# Side-chain preferences of a nanobody against a bacterial thioesterase domain-containing protein

A proline flanked by glycines, in the short loop between a helix and a strand, is the most distinctive residue of the site considered here. The target is a bacterial thioesterase domain-containing protein, and the binder is a nanobody (VHH). Every structure and outcome below is computed, and none rests on a binding measurement.

Target sequence: MNENQAKDAFQQALSSYSQDFGTFFLARLLALEVEYDDHTCRVTMPVKDFEFNPQGSLHGGVIATVLDISMGHLINRHVGPGATLDMNVQYLKPARSGQVVATATFIRQGRQICFVRSEMKDADGALIASATSTWKVL

Starting nanobody: ELQLVESGGGLVQAGGSLTVSCAASGFTFSDTNMGWSRQAPGKERELVAYIAGAGKARYEDTVKGRFTISRDNAKNTLYLQMNSLKPEDTAMYYCARISGSFEPKFYWGQGTQVTVSG

Predicted structure:
């Protein structure tokens, strides 16, 4: 593991975080960039070796974390405060370098329940993982 | 530094209209759920409306159809247009920044008084 890269990521997160959407410590630690359009939320994460499982590719938990963040930011931006009720993740291809992009969209917006999906792709557009999730909204 | 500054309150006759506004600073306004709460003397503070960053609004049943919440993300400003005002709408109105998910946290300004007479 590149320890200097991990130390730099941790120090940048400590010096720049605010516990809010887009800026919370975990988002800063993973160097997430959040972009919105009318119907989507895209979260970009650079792939770093401190994000790896012991086999040397992005940890499934990190992938799930970024997918969940993308769906939560989508809901927060377009609907309001919400909380995850469930998430199902399919892992399709390992990722080892470059960056990944999770793109969240609505399946259905109910009054109190939203159904959402997110797809994570690498720089070449290959599907790394896919999730569906149910959210309770305020 | 986070600041929420309400303005536009005053005295209005029953059946009248009033718009209150809130100037916000110290956070990314367009990413933040915003709302209006009110508190009458001796009563609990209640959220009457909120609006997501993209503009979707939700209302308490007692104000639905009479109140309109809106935001101008370019000016970091939140509005509440209040129509068909009733004496029971008399309260201190607070601009609210809403954060969190399962148990939302509220940050309020100092408030602006709305008094409905008649």
């Amino acid at each position: 593991m590149n320890e200097n890269q991990a130390k730099d990521a941790f120090q940048q997160a400590l010096s720049s975080y605010s516990q809010d959407f887009g800026t919370f410590f975990l988002a800063r630690l993973l160097a997430l960039e959040v972009e919105y359009d009318d119907h989507t939320c895209r979260v970009t994460m650079p792939v770093k070796d401190f994000e790896f499982n012991p086999q040397g590719s992005l940890h499934g938990g990190v992938i799930a974390t970024v997918l969940d963040i993308s769906m939560g930011h989508l809901i927060n931006r377009h609907v309001g405060p919400g909380a995850t009720l469930d998430m199902n993740v399919q892992y399709l291809k390992p990722a080892r370098s470059g960056q990944v992009v999770a793109t969240a969209t609505f399946i259905r917006q109910g009054r109190q329940i939203c159904f959402v999906r997110s797809e994570m792709k690498d720089a070449d557009g290959a599907l790394i993982a896919s999730a569906t999730s149910t959210w309770k909204v305020l | 530094e986070l600041q929420l500054v309400e303005s536009g309150g005053g005295l209005v006759q029953a059946g009248g209209s009033l718009t209150v506004s809130c100037a916000a600073s110290g956070f990314t306004f367009s990413d933040t759920n915003m709302g209006w709460s009110r508190q009458a003397p001796g009563k609990e503070r209640e959220l009457v409306a909120y609006i997501a960053g993209a503009g979707k609004a939700r209302y308490e049943d007692t104000v639905k159809g009479r109140f309109t919440i809106s935001r101008d993300n370019a000016k970091n400003t939140l509005y509440l247009q209040m129509n068909s005002l009733k004496p029971e709408d008399t309260a201190m109105y607070y601009c609210a920044r809403i954060s969190g998910s399962f148990e939302p946290k509220f940050y309020w300004g100092q408030g602006t008084q709305v008094t409905v007479s008649g």

Residues are numbered sequentially along each chain, without an antibody numbering scheme. Each variant is made from, and compared with, the current lead, meaning the best design up to that point.

## 1. G53->P

In the starting nanobody, G53 of CDR2 forms a backbone-to-backbone hydrogen bond with target R77. With proline in its place, the modelled interaction gets much stronger, and this variant becomes the current lead.

Proline has no amide hydrogen to donate, and the bond gives way to contact between its ring and target N76 and R77. Elsewhere, binder I98 meets target P81 and binder R58 rests against target R111, while hydrogen bonds from binder S30 to target R77 and from R58 to target L138 disappear. Added surface contact and a stiffer loop probably outweigh these losses.

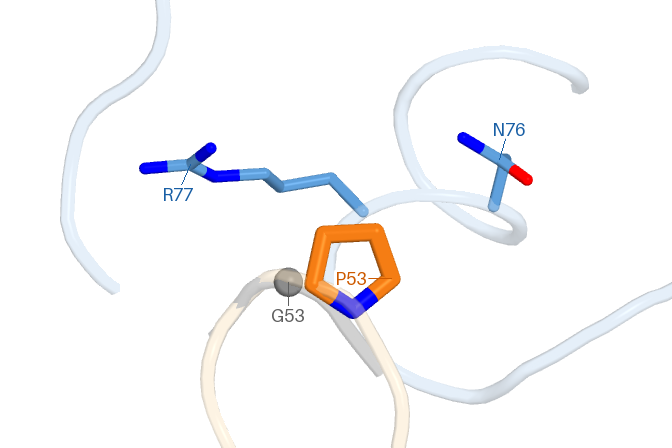
G53->P beside target N76 and R77, with the old residue in gray, the new one in orange and target residues in blue. In every panel, a dashed line is a polar contact in that particular model; the text counts only contacts that most of the models share.

## 2. T32->H and S101->G

Binder T32, in CDR1, has no stable contact with the target, and S101, in CDR3, only grazes target G82 and A83. Mutating them together makes the modelled interaction stronger, so both changes are carried forward.

H32 lies against target D20 and hydrogen-bonds to it, while the backbone of G101 bonds to that of target G82. Removing the serine side chain may let the main chains approach, but the gain cannot be assigned to either mutation alone.

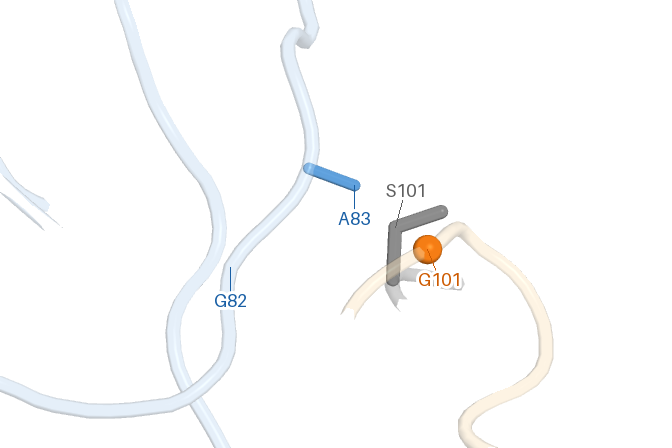
S101->G with target G82 and A83.

## 3. S99->D

Aspartate replaces S99, a CDR3 residue in marginal contact with target P81. The modelled interaction strengthens, and the variant takes over as the current lead.

D99 sits near target D20, a pairing of like charges that does not explain the improvement. Binder H32 does gain contact with target F21, so a small rearrangement of the neighbouring loops may contribute.

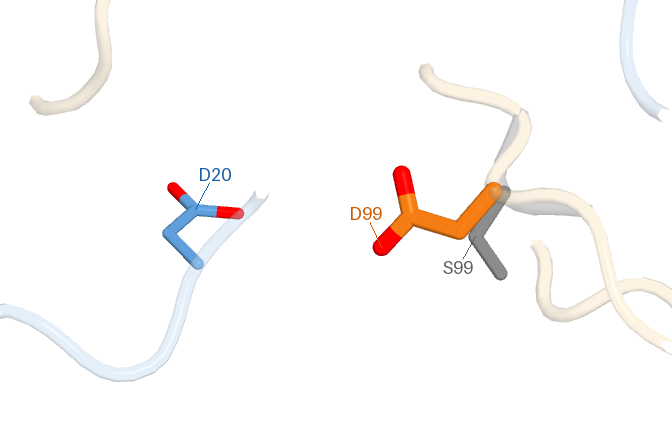
S99->D with target D20.

## 4. N33->R

N33 of CDR1 hydrogen-bonds to the side chain and backbone of target N76 and lies against target G80 and P81. Arginine here leaves the modelled interaction much weaker, and the current lead is kept.

The variant cannot be placed reliably on the target, so its contacts are unknown. A long, charged side chain plausibly finds too little room so close to the target backbone.

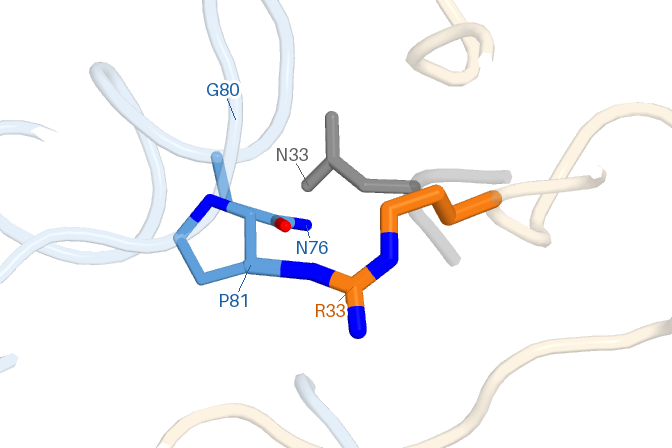
N33->R with target N76, G80 and P81.

## 5. A52->N

The methyl group of A52, in CDR2, rests on target V79. When it becomes asparagine, the modelled interaction weakens sharply, so alanine stays.

N52 still touches V79 and adds hydrogen bonds to the target backbone at R77 and V79. However, binder N33 loses its bond to the target N76 backbone, binder A54 leaves target H78, and binder K56 no longer bonds to target Q109. The larger side chain appears to gain its contacts by displacing its neighbours.

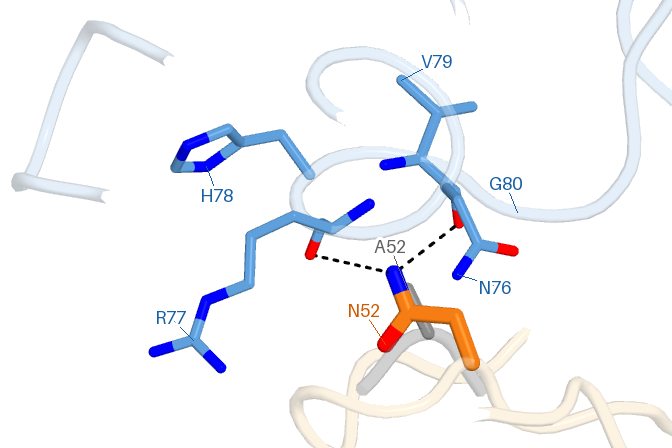
A52->N with target N76, R77, H78, V79 and G80.

## 6. N33->S and G101->F

This variant shortens binder N33, which contacts target N76, G80 and P81, and adds an aromatic ring at binder G101, the backbone partner of target G82. The result is a much weaker modelled interaction, and neither mutation is retained.

S33 touches only P81. F101 spreads over target G82, A83, K136, V137 and L138 but lacks the backbone bond, and binder H32, L47 and Y50 lose contact with target F21, L138 and P81, respectively. Either mutation could be responsible, as each gives up hydrogen bonding.

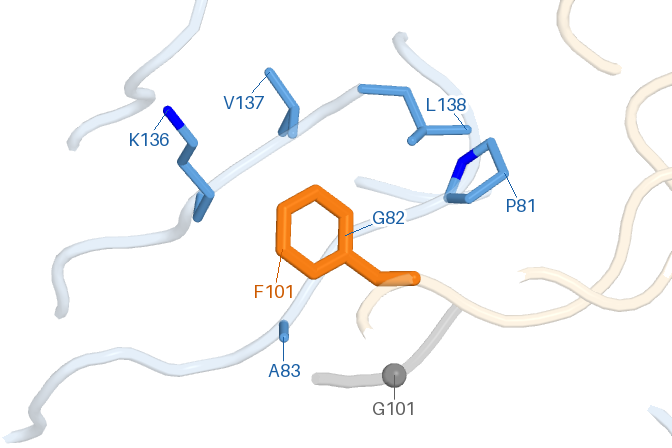
G101->F with target P81 to A83 and K136 to L138.

## 7. G101->L

Binder G101, with its main-chain bond to target G82, now changes alone, to leucine. The modelled interaction gets much weaker, and the current lead keeps its glycine.

Leucine reaches target G82, A83 and K136 to L138, yet the G82 bond is gone, as are the bond from binder N33 to the target N76 backbone and the contact of binder H32 with target F21. A bulky side chain probably props CDR3 away from the target strand, at a cost that extra hydrophobic contact does not repay.

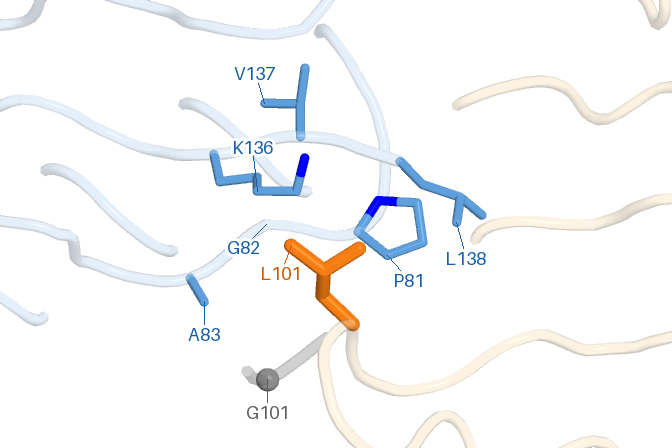
G101->L with target P81 to A83 and K136 to L138.

## 8. I98->V

I98 of CDR3 leans on target P81, and valine shortens it by one carbon. The modelled interaction is essentially unchanged, so the current lead stands.

V98 preserves the P81 contact, and binder D61 gains a salt bridge with target R111. Either branched, nonpolar side chain seems sufficient to meet the proline ring.

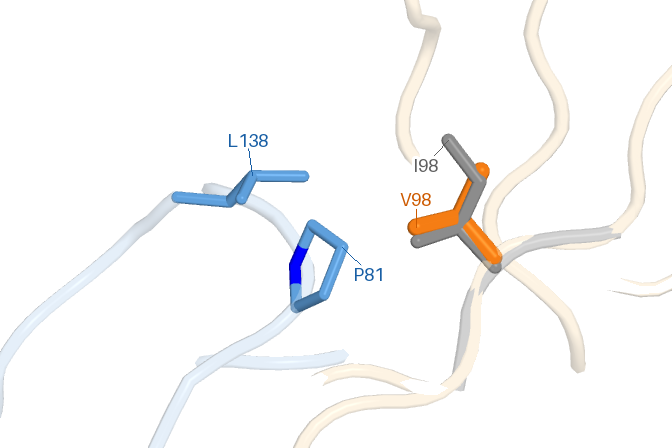
I98->V with target P81 and L138.

## 9. N33->Y

Tyrosine is substituted for binder N33, whose amide bonds to target N76 beside G80 and P81. A large drop in modelled interaction strength follows, and the mutation is set aside.

As with arginine, no dependable arrangement of the complex emerges. These chemically different residues share a large size, which suggests that space limits this position.

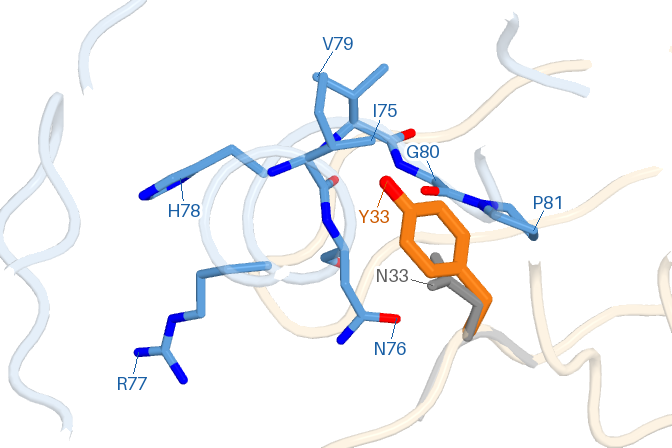
N33->Y, with the variant laid onto the earlier design's pose, beside target I75 to P81.

## 10. N33->V

Valine offers a nonpolar side chain of similar size to binder N33, the residue facing target N76, G80 and P81. The modelled interaction stays about as strong as before, and asparagine remains in the current lead.

V33 keeps contact with G80 and P81 but makes no hydrogen bond to N76, and binder H32 parts from target F21. A compact fit against the target loop may therefore matter more here than the polar bonds do.

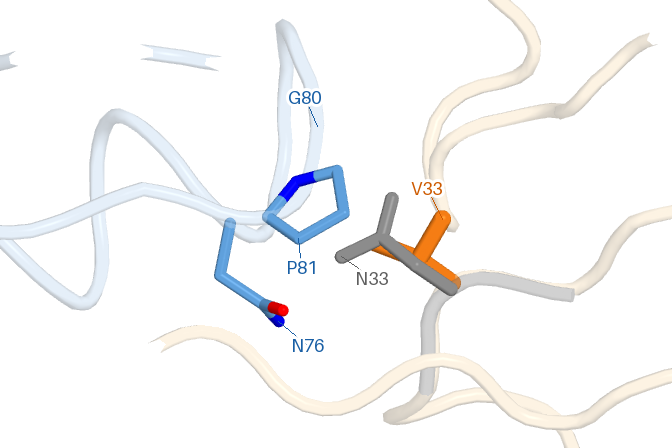
N33->V with target N76, G80 and P81.

## 11. Y50->M

Y50 of CDR2 lies across target P81 and L138 and hydrogen-bonds to the L138 backbone. Exchanging it for methionine weakens the modelled interaction, and tyrosine is kept.

M50 touches the same residues without the bond, while binder L47 loses contact with L138 and binder R58 no longer rests against target R111. The rigid ring and its hydroxyl probably hold the end of the target chain in a way that a flexible thioether cannot.

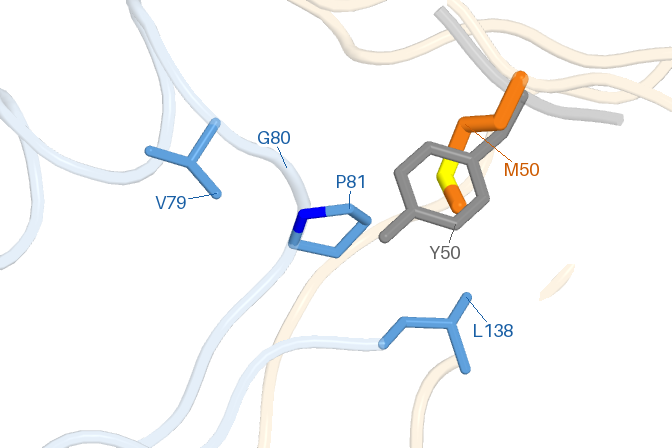
Y50->M with target V79, G80, P81 and L138.

## 12. G101->P

Proline takes the place of binder G101, where CDR3 bonds to the backbone of target G82. The modelled interaction becomes far weaker, leaving the current lead as it was.

P101 contacts target P81, G82 and A83 without forming that bond. Binder N33 also loses its bond to the target N76 backbone, and binder R58 its close fit against target R111. Proline restricts the main chain and lacks an amide hydrogen, and either property could prevent the pairing that glycine allows.

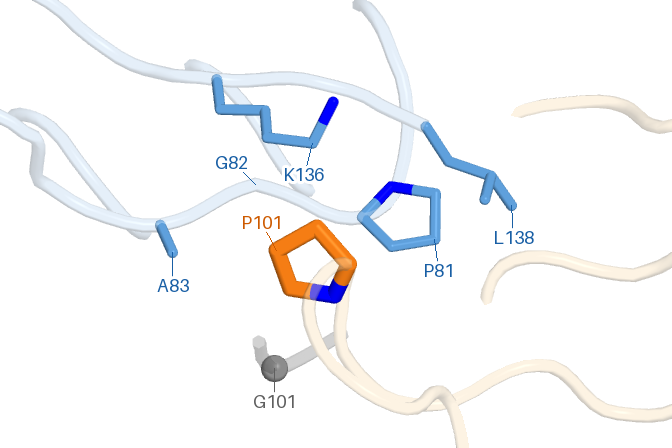
G101->P, with the old binder laid onto the new pose, beside target P81, G82, A83, K136 and L138.

## 13. G101->F and E103->G

Both mutations fall in CDR3, where G101 bonds to target G82 and E103 has no lasting target contact. Together they make the modelled interaction much weaker, and neither is carried forward.

F101 covers target P81 to A83 and K136 to L138 at the expense of the G82 bond, while G103 stays out of steady contact. In CDR1, D31 and N33 lose hydrogen bonding to target N76, and H32 leaves target F21. The resemblance to G101->L points to bulk at position 101, although an effect of E103->G cannot be excluded.

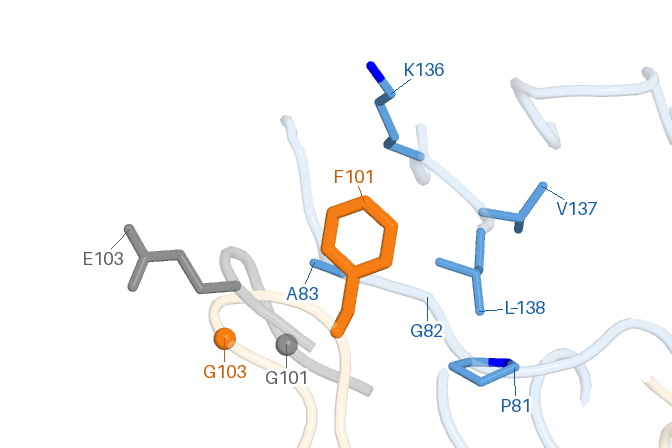
G101->F and E103->G with target P81 to A83 and K136 to L138.

## 14. A52->V and D99->E

Binder A52, touching target V79, and binder D99, near target D20, are each enlarged without a change in chemical character. The modelled interaction gets weaker, so the current lead is retained.

V52 extends over target R77, H78 and V79, and E99 remains near the negative charge of D20. Binder Y50 gains contact with target G80, but binder H32, P53 and K56 lose their links to target F21, N76 and Q109, respectively. Crowding at position 52 would agree with A52->N, though the mutations are not separated here.

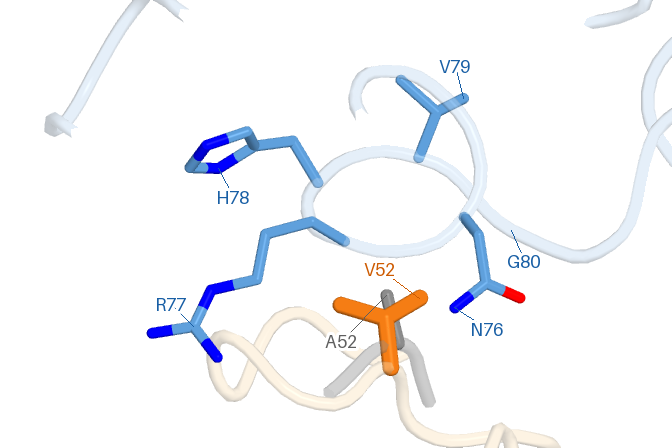
A52->V with target N76 to G80.

## 15. P53->L and R58->Q

In CDR2, P53 sits against target N76 and R77, while R58 lies along target R111 and bonds to its backbone despite their shared charge. With leucine and glutamine in these respective positions, the modelled interaction is much weaker, and the pair is dropped.

L53 touches R77 and restores the backbone bond to it but misses N76, and Q58 has no stable target partner. Binder D61 gains a salt bridge with R111, whereas CDR1 loses contacts with target N76 and F21. A looser CDR2, the lost arginine contacts or both may account for the decline.

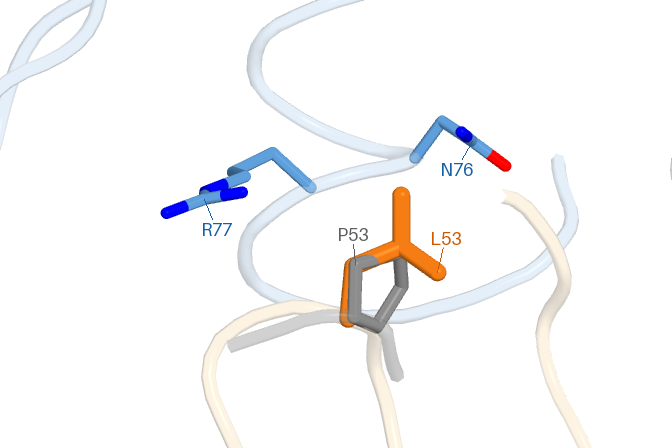
P53->L with target N76 and R77.

## 16. F102->Y

F102 of CDR3 only brushes target A83, and tyrosine adds a hydroxyl to its ring. There is no appreciable change in the modelled interaction, and the current lead keeps phenylalanine.

Y102 meets target K136 and forms a backbone hydrogen bond with it. The contacts do not explain why this brings no net gain.

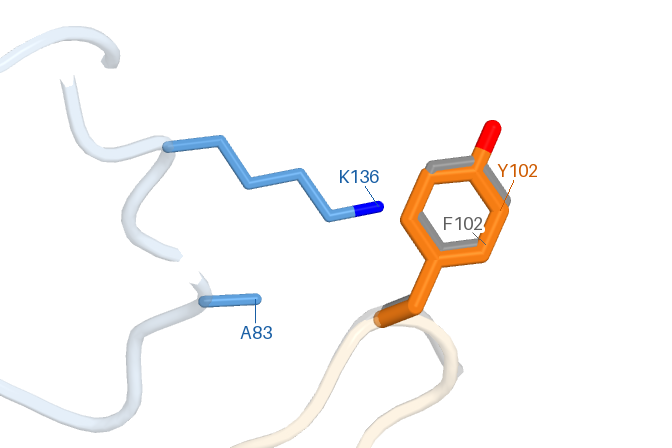
F102->Y with target A83 and K136.

## The overall best design and what the target favors

The best design is variant 3, which carries T32->H, G53->P, S99->D and S101->G. Its modelled interaction is much stronger than that of the starting nanobody, and its interface is predicted with confidence.

Final sequence: ELQLVESGGGLVQAGGSLTVSCAASGFTFSDHNMGWSRQAPGKERELVAYIAPAGKARYEDTVKGRFTISRDNAKNTLYLQMNSLKPEDTAMYYCARIDGGFEPKFYWGQGTQVTVSG

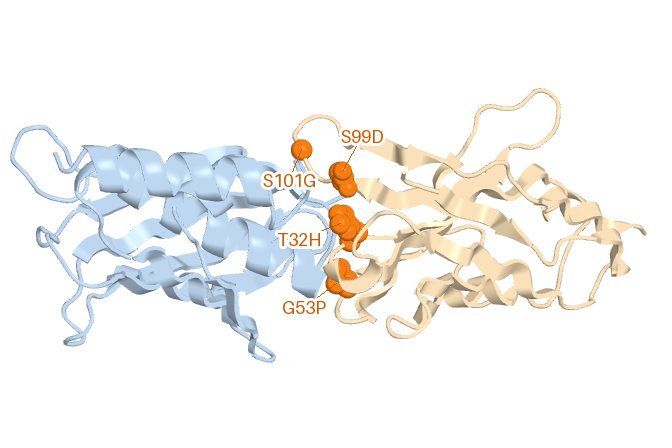
The whole final complex, with the target in pale blue, the binder in pale orange and the side chains that differ from the start as orange spheres.

The predictions favor a binder that fits closely along the target from N76 to G82. In CDR2, this means proline at position 53 against target N76 and R77, a small alanine at 52 against target V79, and tyrosine at 50 spanning target P81 and L138. Binder position 33 suits a compact residue, either asparagine or valine, and position 98 accepts isoleucine or valine beside target P81. At binder position 101, glycine is the only residue tried that pairs with the backbone of target G82.

Around this core, the predictions prefer aspartate to serine at binder position 99, despite the nearby target D20, and accept phenylalanine or tyrosine at 102. Binder H32, facing target D20 and F21, and binder R58, facing target R111, belong to the favored design, although neither is tested alone.

The changes to avoid, on these predictions, are large residues at binder position 33, enlargement at 52, methionine at 50, and bulk or proline at 101. Several of these add local contacts yet weaken the modelled interaction, so a new contact is best judged together with what the rest of the interface gives up.